# Shaping a minibinder against UPF0102 protein EX272_08615

The surface covered by this binder spans a target helix rich in alanine and arginine, a neighbouring strand and the loops around them. The target is UPF0102 protein EX272_08615 from Chromatiales, and the binder is a helical miniprotein of 82 residues.

Target sequence: MTVGRGSTGALGEHAEQLAFRFLIDRGLQPVARNFRTRGGEIDLILLDGDCLAFVEVRCRRSARFTDPELTVDRHKQRKLVRTAALFAARHRAYAQHVMRFDVVAIEGDECPAIHWIKDAFRPNDSAL

Starting binder: MSYSKKTEELFRRIVEKVRKNPLSPEELRKLAIEIVDSLESPEQIMGLYNSMARAFGSDRYDLRREIVEVLIERDPDFGLNE

Predicted structure:
Amino acid sequence: MTVGRGSTGALGEHAEQLAFRFLIDRGLQPVARNFRTRGGEIDLILLDGDCLAFVEVRCRRSARFTDPELTVDRHKQRKLVRTAALFAARHRAYAQHVMRFDVVAIEGDECPAIHWIKDAFRPNDSAL
Amino acid sequence: MSYSKKTEELFRRIVEKVRKNPLSPEELRKLAIEIVDSLESPEQIMGLYNSMARAFGSDRYDLRREIVEVLIERDPDFGLNE
């Protein structure tokens, strides 16, 4: 049985739920949550029309995110790409969908601001 | 040289190999290894995947799966290096 998730525990779980509901309210269809492999983890996977969106959720209680906090670093990008490829290899149902990587950033505590950054990074050749 | 030009060339080679002959399981594996060896970085797999999804839809899912299997075999714990 899986108990909690990493160092972002309860706070990360709350932020993830907020991001999930935010995206559902905007018409995305749920596919998976907390998809984990030995090499990485993807917080949320949803369909946005013809795209399969792999979503990284970020959370900060301080006043606002800085630009580096909204950027997915190259090491994390590598992990996300490989984990998404594993998902695709295991789920034939989505073989016709193109993949996209998004960030949902949640700022604040009681009345959080939610920022959805579609296509937050493009691996070297994702835009073909 | 643009990364999209290099990916286009790789994609053209895939199409030519697939179009010329039906692939035996051994030929499929050999092609997947060649493709993985041609990648400059693991991130290129997503661009290649998206191009194949656009060009083939669900057709040739076997090749996409084989490419990923080769990647996993070479680095099954790649995310643990943090």

The structures and every change in binding described here come from computation, and none has been confirmed by measurement. Each variant is built on the running best and compared with it, beginning with the starting binder.

## N50T

Q: Binder Asn50, in helix 3, lies against target Val98 and hydrogen-bonds to the backbone of Met99. Would the N50T variant be predicted to bind less well than the running best?

A: Yes, far less well, and it is dropped. No reliable bound arrangement emerges. Threonine is shorter and branches near the backbone, so it probably cannot reach the target strand as the asparagine amide does.

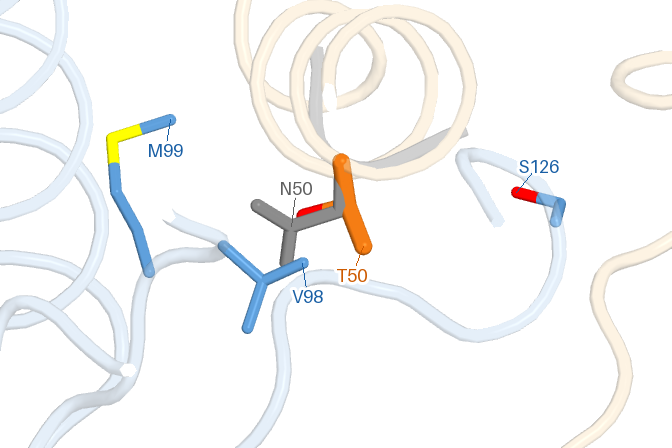
N50T near target Val98, Met99 and Ser126, with the old side chain gray, the new one orange and target residues blue. Each close-up shows one of several predicted models, with close polar atoms joined by dashes; some don't hold up in repeat predictions, and the text doesn't count them.

## V68I

Q: Binder Val68, in helix 4, rests on target Ala85, Leu86 and Ala89. What does V68I do to predicted affinity?

A: It has no discernible effect, so valine stays. Isoleucine meets the same residues, suggesting that this nonpolar patch accepts an extra carbon without rewarding it. Small contact gains elsewhere come with the loss of some hydrogen bonds from binder Tyr61.

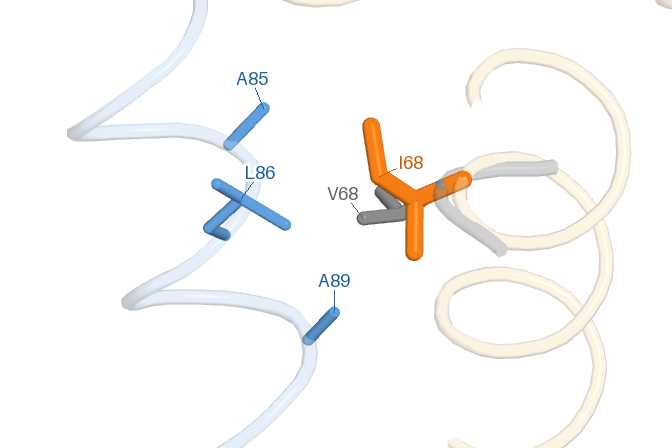
V68I beside target Ala85, Leu86 and Ala89.

## R65K

Q: Binder Arg65, also in helix 4, only grazes target Ala89. Does R65K improve the modelled fit at the interface?

A: No, predicted binding is essentially unchanged, and arginine remains. Lysine keeps both the positive charge and the marginal contact, so the target probably sees little difference.

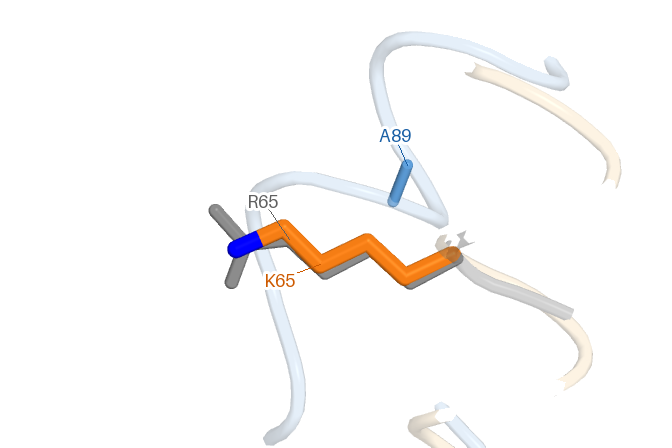
R65K beside target Ala89.

## P42D, V68E and D75Q

Q: Binder Pro42 in helix 3 brushes target Val81, binder Val68 covers target Ala85, Leu86 and Ala89, and the binder's loop residue Asp75 brushes target Arg82. Would a variant with P42D, V68E and D75Q be expected to bind less well?

A: Yes, by a large margin, and all are discarded. The complex can no longer be modelled with confidence. Glu68 is a plausible cause, since burying a charge against nonpolar side chains is costly, but its effect is not isolated.

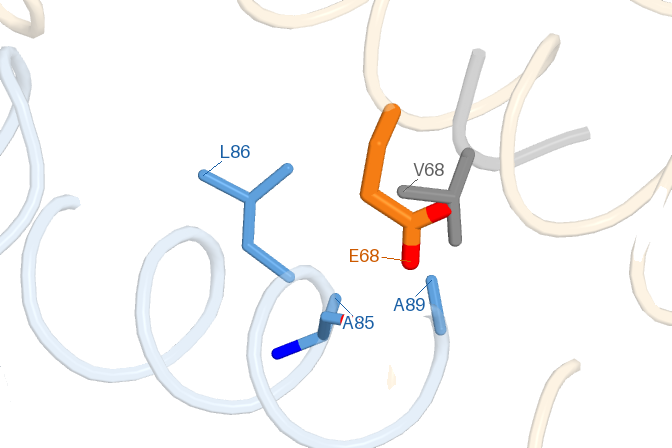
V68E beside target Ala85, Leu86 and Ala89.

## E82N

Q: Glu82, the binder's last residue, has no lasting contact with the target. How does E82N affect computed affinity?

A: There is no clear effect, and it is not kept. Asparagine also finds no steady partner, so the charge of this side chain appears to matter little.

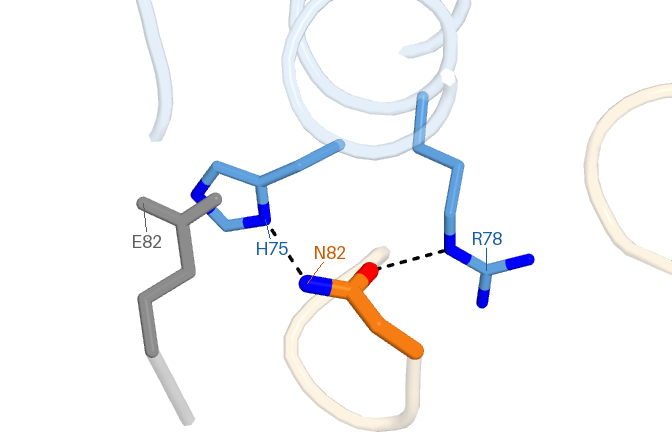
E82N with target His75 and Arg78, the old binder laid onto the new pose.

## P42D, D75P and L80E

Q: Binder Pro42, Asp75 and Leu80 lightly touch target Val81, Arg82 and Arg38, respectively. Do P42D, D75P and L80E together improve the predicted fit?

A: No, predicted binding stays about the same, and the running best stands. The binder shifts, and its Asp42 forms salt bridges with target Arg78 and Arg82, while Pro75 and Glu80 make only glancing contact. Binder Glu43 leaves target Arg78 and binder Phe78 leaves target Arg82, so gains and losses may cancel. Because P42D is tolerated here, the earlier failure more likely involves V68E or D75Q.

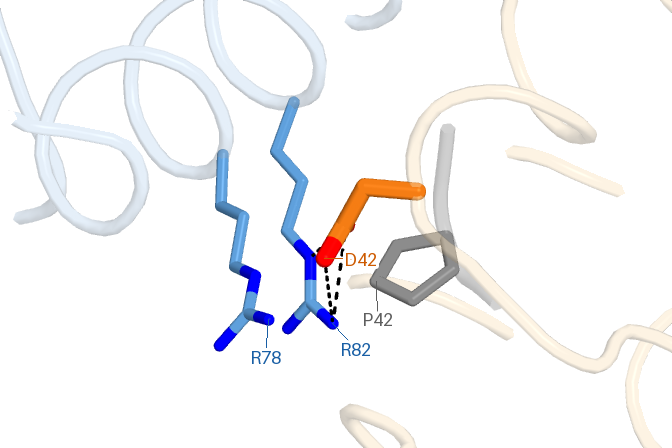
P42D beside target Arg78 and Arg82.

## Y3H

Q: Binder Tyr3, near the start of the chain, makes no steady target contact. Would the Y3H variant be predicted to bind less well?

A: No, about as well, and tyrosine stays. Histidine does not engage the target either, which probably explains the indifference.

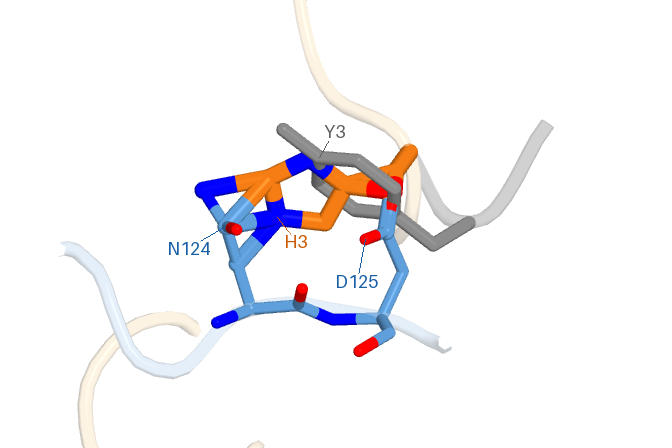
Y3H with target Asn124 and Asp125.

## Y61F

Q: Binder Tyr61, in helix 4, hydrogen-bonds to the backbone of target Ala88, Ala89 and Arg92, and leans on Ala89, Arg92 and Ala95. What is the effect of Y61F on predicted affinity?

A: Predicted affinity increases, and this variant becomes the running best. Phenylalanine gives up the hydrogen bonds, but its ring now lies against target Arg90 and His91 as well as Ala89, Arg92 and Ala95. Without the hydroxyl, the ring may settle more snugly where the target helix turns into a loop. Nearby, binder Tyr49, Ala53 and Arg64 also gain contacts.

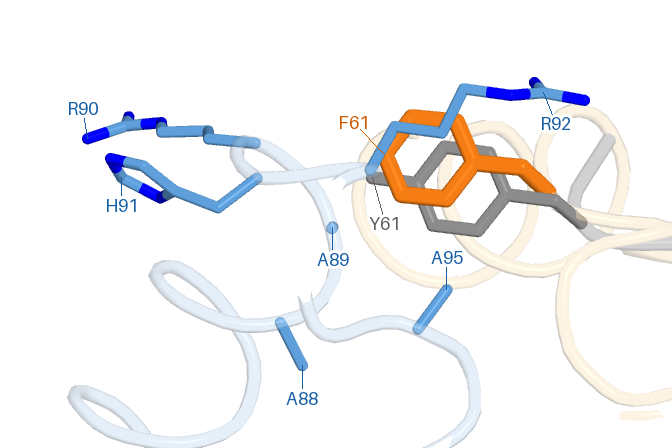
Y61F among target Ala88, Ala89, Arg90, His91, Arg92 and Ala95.

## S58G

Q: Binder Ser58, in the loop between helices 3 and 4, shares a backbone hydrogen bond with target Arg92. Does S58G improve the modelled fit?

A: Yes, predicted binding improves, and Gly58 joins Phe61 in the running best. The hydrogen bond disappears and glycine merely skims target Ala95 and Gln96, so contacts do not explain the gain. Glycine may let the loop turn with less strain.

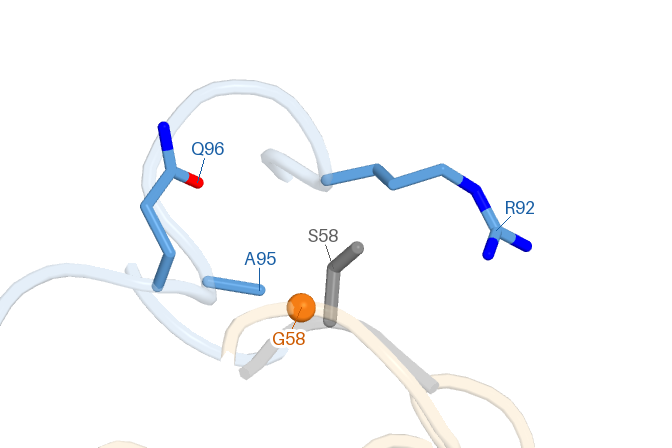
S58G near target Arg92, Ala95 and Gln96.

## A53Y

Q: Binder Ala53, in helix 3, sits against target Gln96. Would the A53Y variant be expected to bind less well?

A: Yes, much less well, so alanine stays. No dependable docked structure is obtained. The binder helix probably passes too close to the target loop to leave room for an aromatic ring.

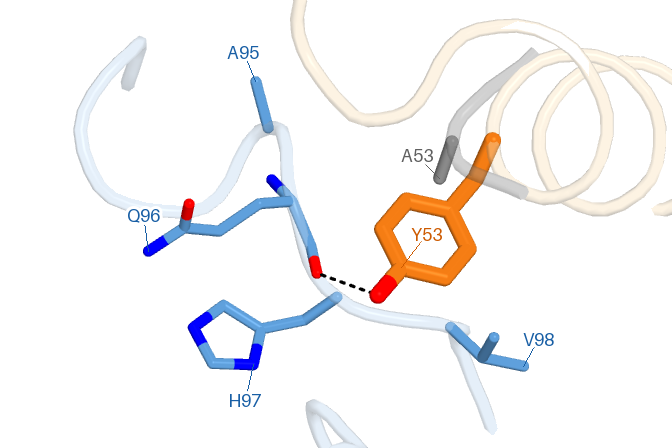
A53Y beside target Ala95, Gln96, His97 and Val98.

## P76V, F78Q and L80F

Q: In the binder's tail, Phe78 lies across target Arg82, Ala85 and Leu86, while Pro76 and Leu80 graze target Arg38. How do P76V, F78Q and L80F together affect predicted affinity?

A: Predicted affinity decreases, and the set is dropped. Val76 and Gln78 find no steady partners, although Phe80 reaches target Arg38, Gly39 and Arg82. The binder shifts, with its Met46 losing target Ala84 and Ala85 and its Ala53 losing Gln96. The loss of nonpolar packing may outweigh the new contacts, but no single replacement can be blamed.

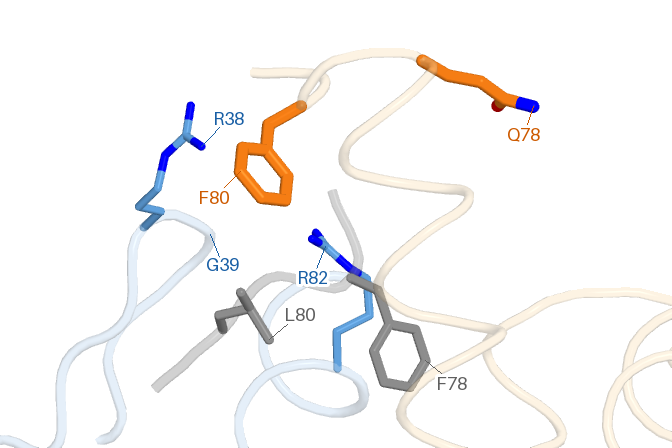
F78Q and L80F with target Arg38, Gly39 and Arg82, the old binder laid onto the new pose.

## F61D

Q: Binder Phe61 nestles against the target stretch from Ala89 to Arg92, and against Ala95. Does F61D improve the computed fit?

A: No, predicted binding worsens sharply, and phenylalanine is retained. Aspartate forms a salt bridge with target Arg92 but loses the ring's other partners, and binder Arg65 ends up near the like charge of Arg92. An ion pair is apparently a poor substitute for broad packing here.

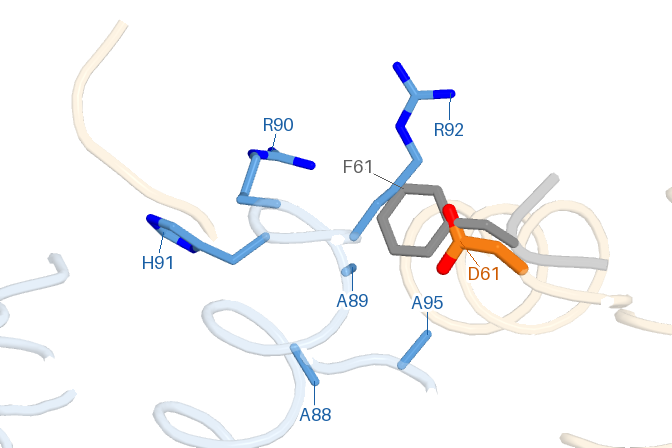
F61D among target Ala88, Ala89, Arg90, His91, Arg92 and Ala95.

## F61Y

Q: Binder Phe61 touches target Ala89, Arg90, His91, Arg92 and Ala95. With Gly58 now present, would the F61Y variant be predicted to bind less well?

A: Yes, less well, and Phe61 stays. Tyrosine hydrogen-bonds to the backbone of target Ala89 but loses Arg90 and Ala95. With either serine or glycine at binder position 58, the hydroxyl seems to cost more in fit than it returns in bonding.

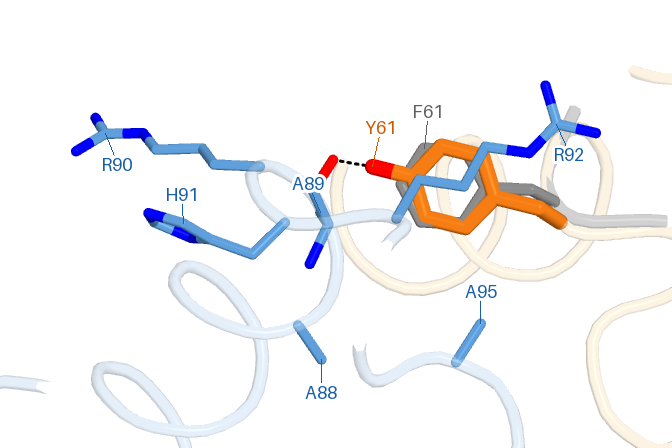
F61Y among target Ala88, Ala89, Arg90, His91, Arg92 and Ala95.

## I45V, R54K and F78M

Q: In binder helix 3, Ile45 contacts target Ala85 and Arg54 contacts target Val98, while the tail's Phe78 covers target Arg82, Ala85 and Leu86. What do I45V, R54K and F78M together do to predicted affinity?

A: Predicted affinity increases, and all three enter the running best. Val45 only brushes target Ala85, Lys54 keeps Val98, and Met78 keeps just Arg82. Binder Val68 gains target Leu86, and binder Gly79 forms a backbone-to-backbone hydrogen bond with target Arg38, though binder Arg65 approaches the like-charged Arg92. Slimmer side chains may let the tail settle better, but the credit belongs to the set.

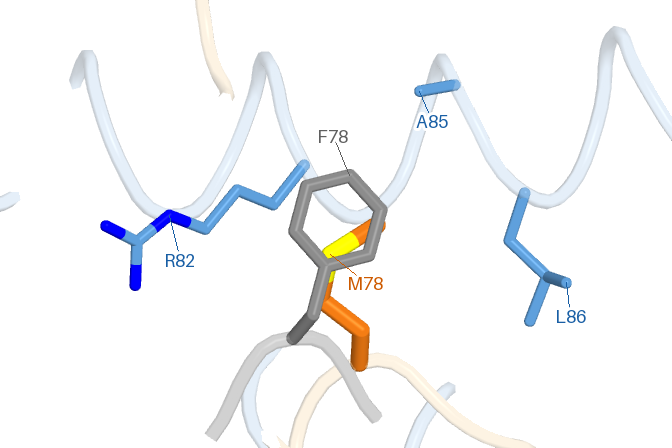
F78M beside target Arg82, Ala85 and Leu86.

## A53E

Q: Binder Ala53 still rests on target Gln96. Does A53E improve the modelled fit?

A: No, predicted binding becomes far worse, and the replacement is discarded. Glutamate keeps Gln96, but neighbouring binder Lys54 loses target Val98. Since tyrosine also fares badly, limited space is a likelier common cause than charge.

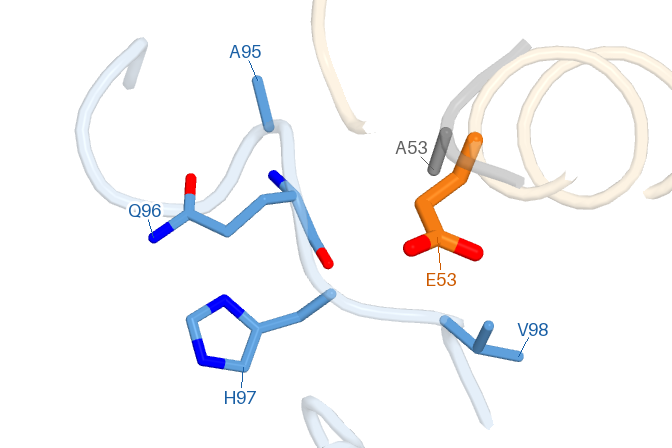
A53E beside target Ala95, Gln96, His97 and Val98.

## M1R

Q: Binder Met1 makes faint contact with target Met99, Arg122 and Pro123. Would the M1R variant be expected to bind less well?

A: Yes, less well, so methionine remains. Arginine holds no steady target contact. Repulsion from target Arg122 is possible, but such faint contacts do not really explain the decline.

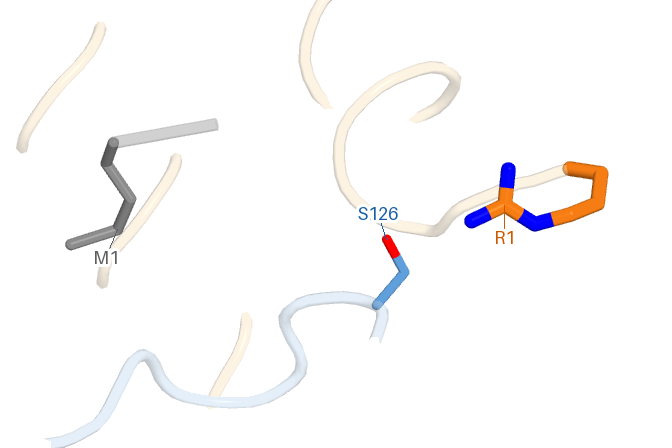
M1R with target Ser126, the old binder laid onto the new pose.

## The resulting design

The best design overall carries I45V, R54K, S58G, Y61F and F78M. It is predicted to bind far better than the starting binder, with a confidently modelled interface.

Final binder: MSYSKKTEELFRRIVEKVRKNPLSPEELRKLAIEIVDSLESPEQVMGLYNSMAKAFGGDRFDLRREIVEVLIERDPDMGLNE

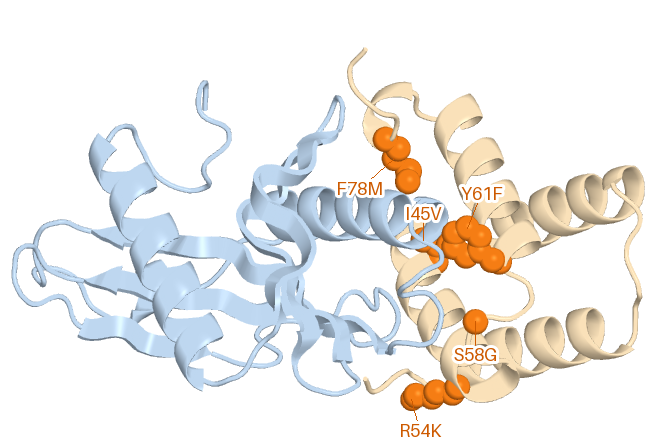
The whole final complex, with the target pale blue, the binder pale orange and the side chains that differ from the start as orange spheres.

## What this target wants from a binder

The predictions favor nonpolar cover for the target helix and adjoining strands. Binder Met46 lies on target Val81, Ala84, Ala85, Met99 and Phe101, and binder Tyr49 on Ala88 and Met99, though neither was varied. Valine or isoleucine at binder position 68 suits target Leu86 and Ala89. At position 61, phenylalanine is preferred to tyrosine and strongly preferred to aspartate, and glycine is favored in the nearby loop at 58.

Along the target's Gln96 to Met99, the predictions favor asparagine at binder position 50, bonding to the backbone, and a small residue at 53. At the rim, binder Glu43 and Asp75 pair with target Arg82, and the tail backbone bonds to target Arg38 and Gly39. Val45, Lys54 and Met78 are supported only as a group.

The predictions argue against threonine at binder position 50, large side chains at 53 and arginine at 1, and less certainly against charge at 68 or a polar residue at 78. New salt bridges to the target's arginines bring no predicted gain in the variants that give up packing along the way.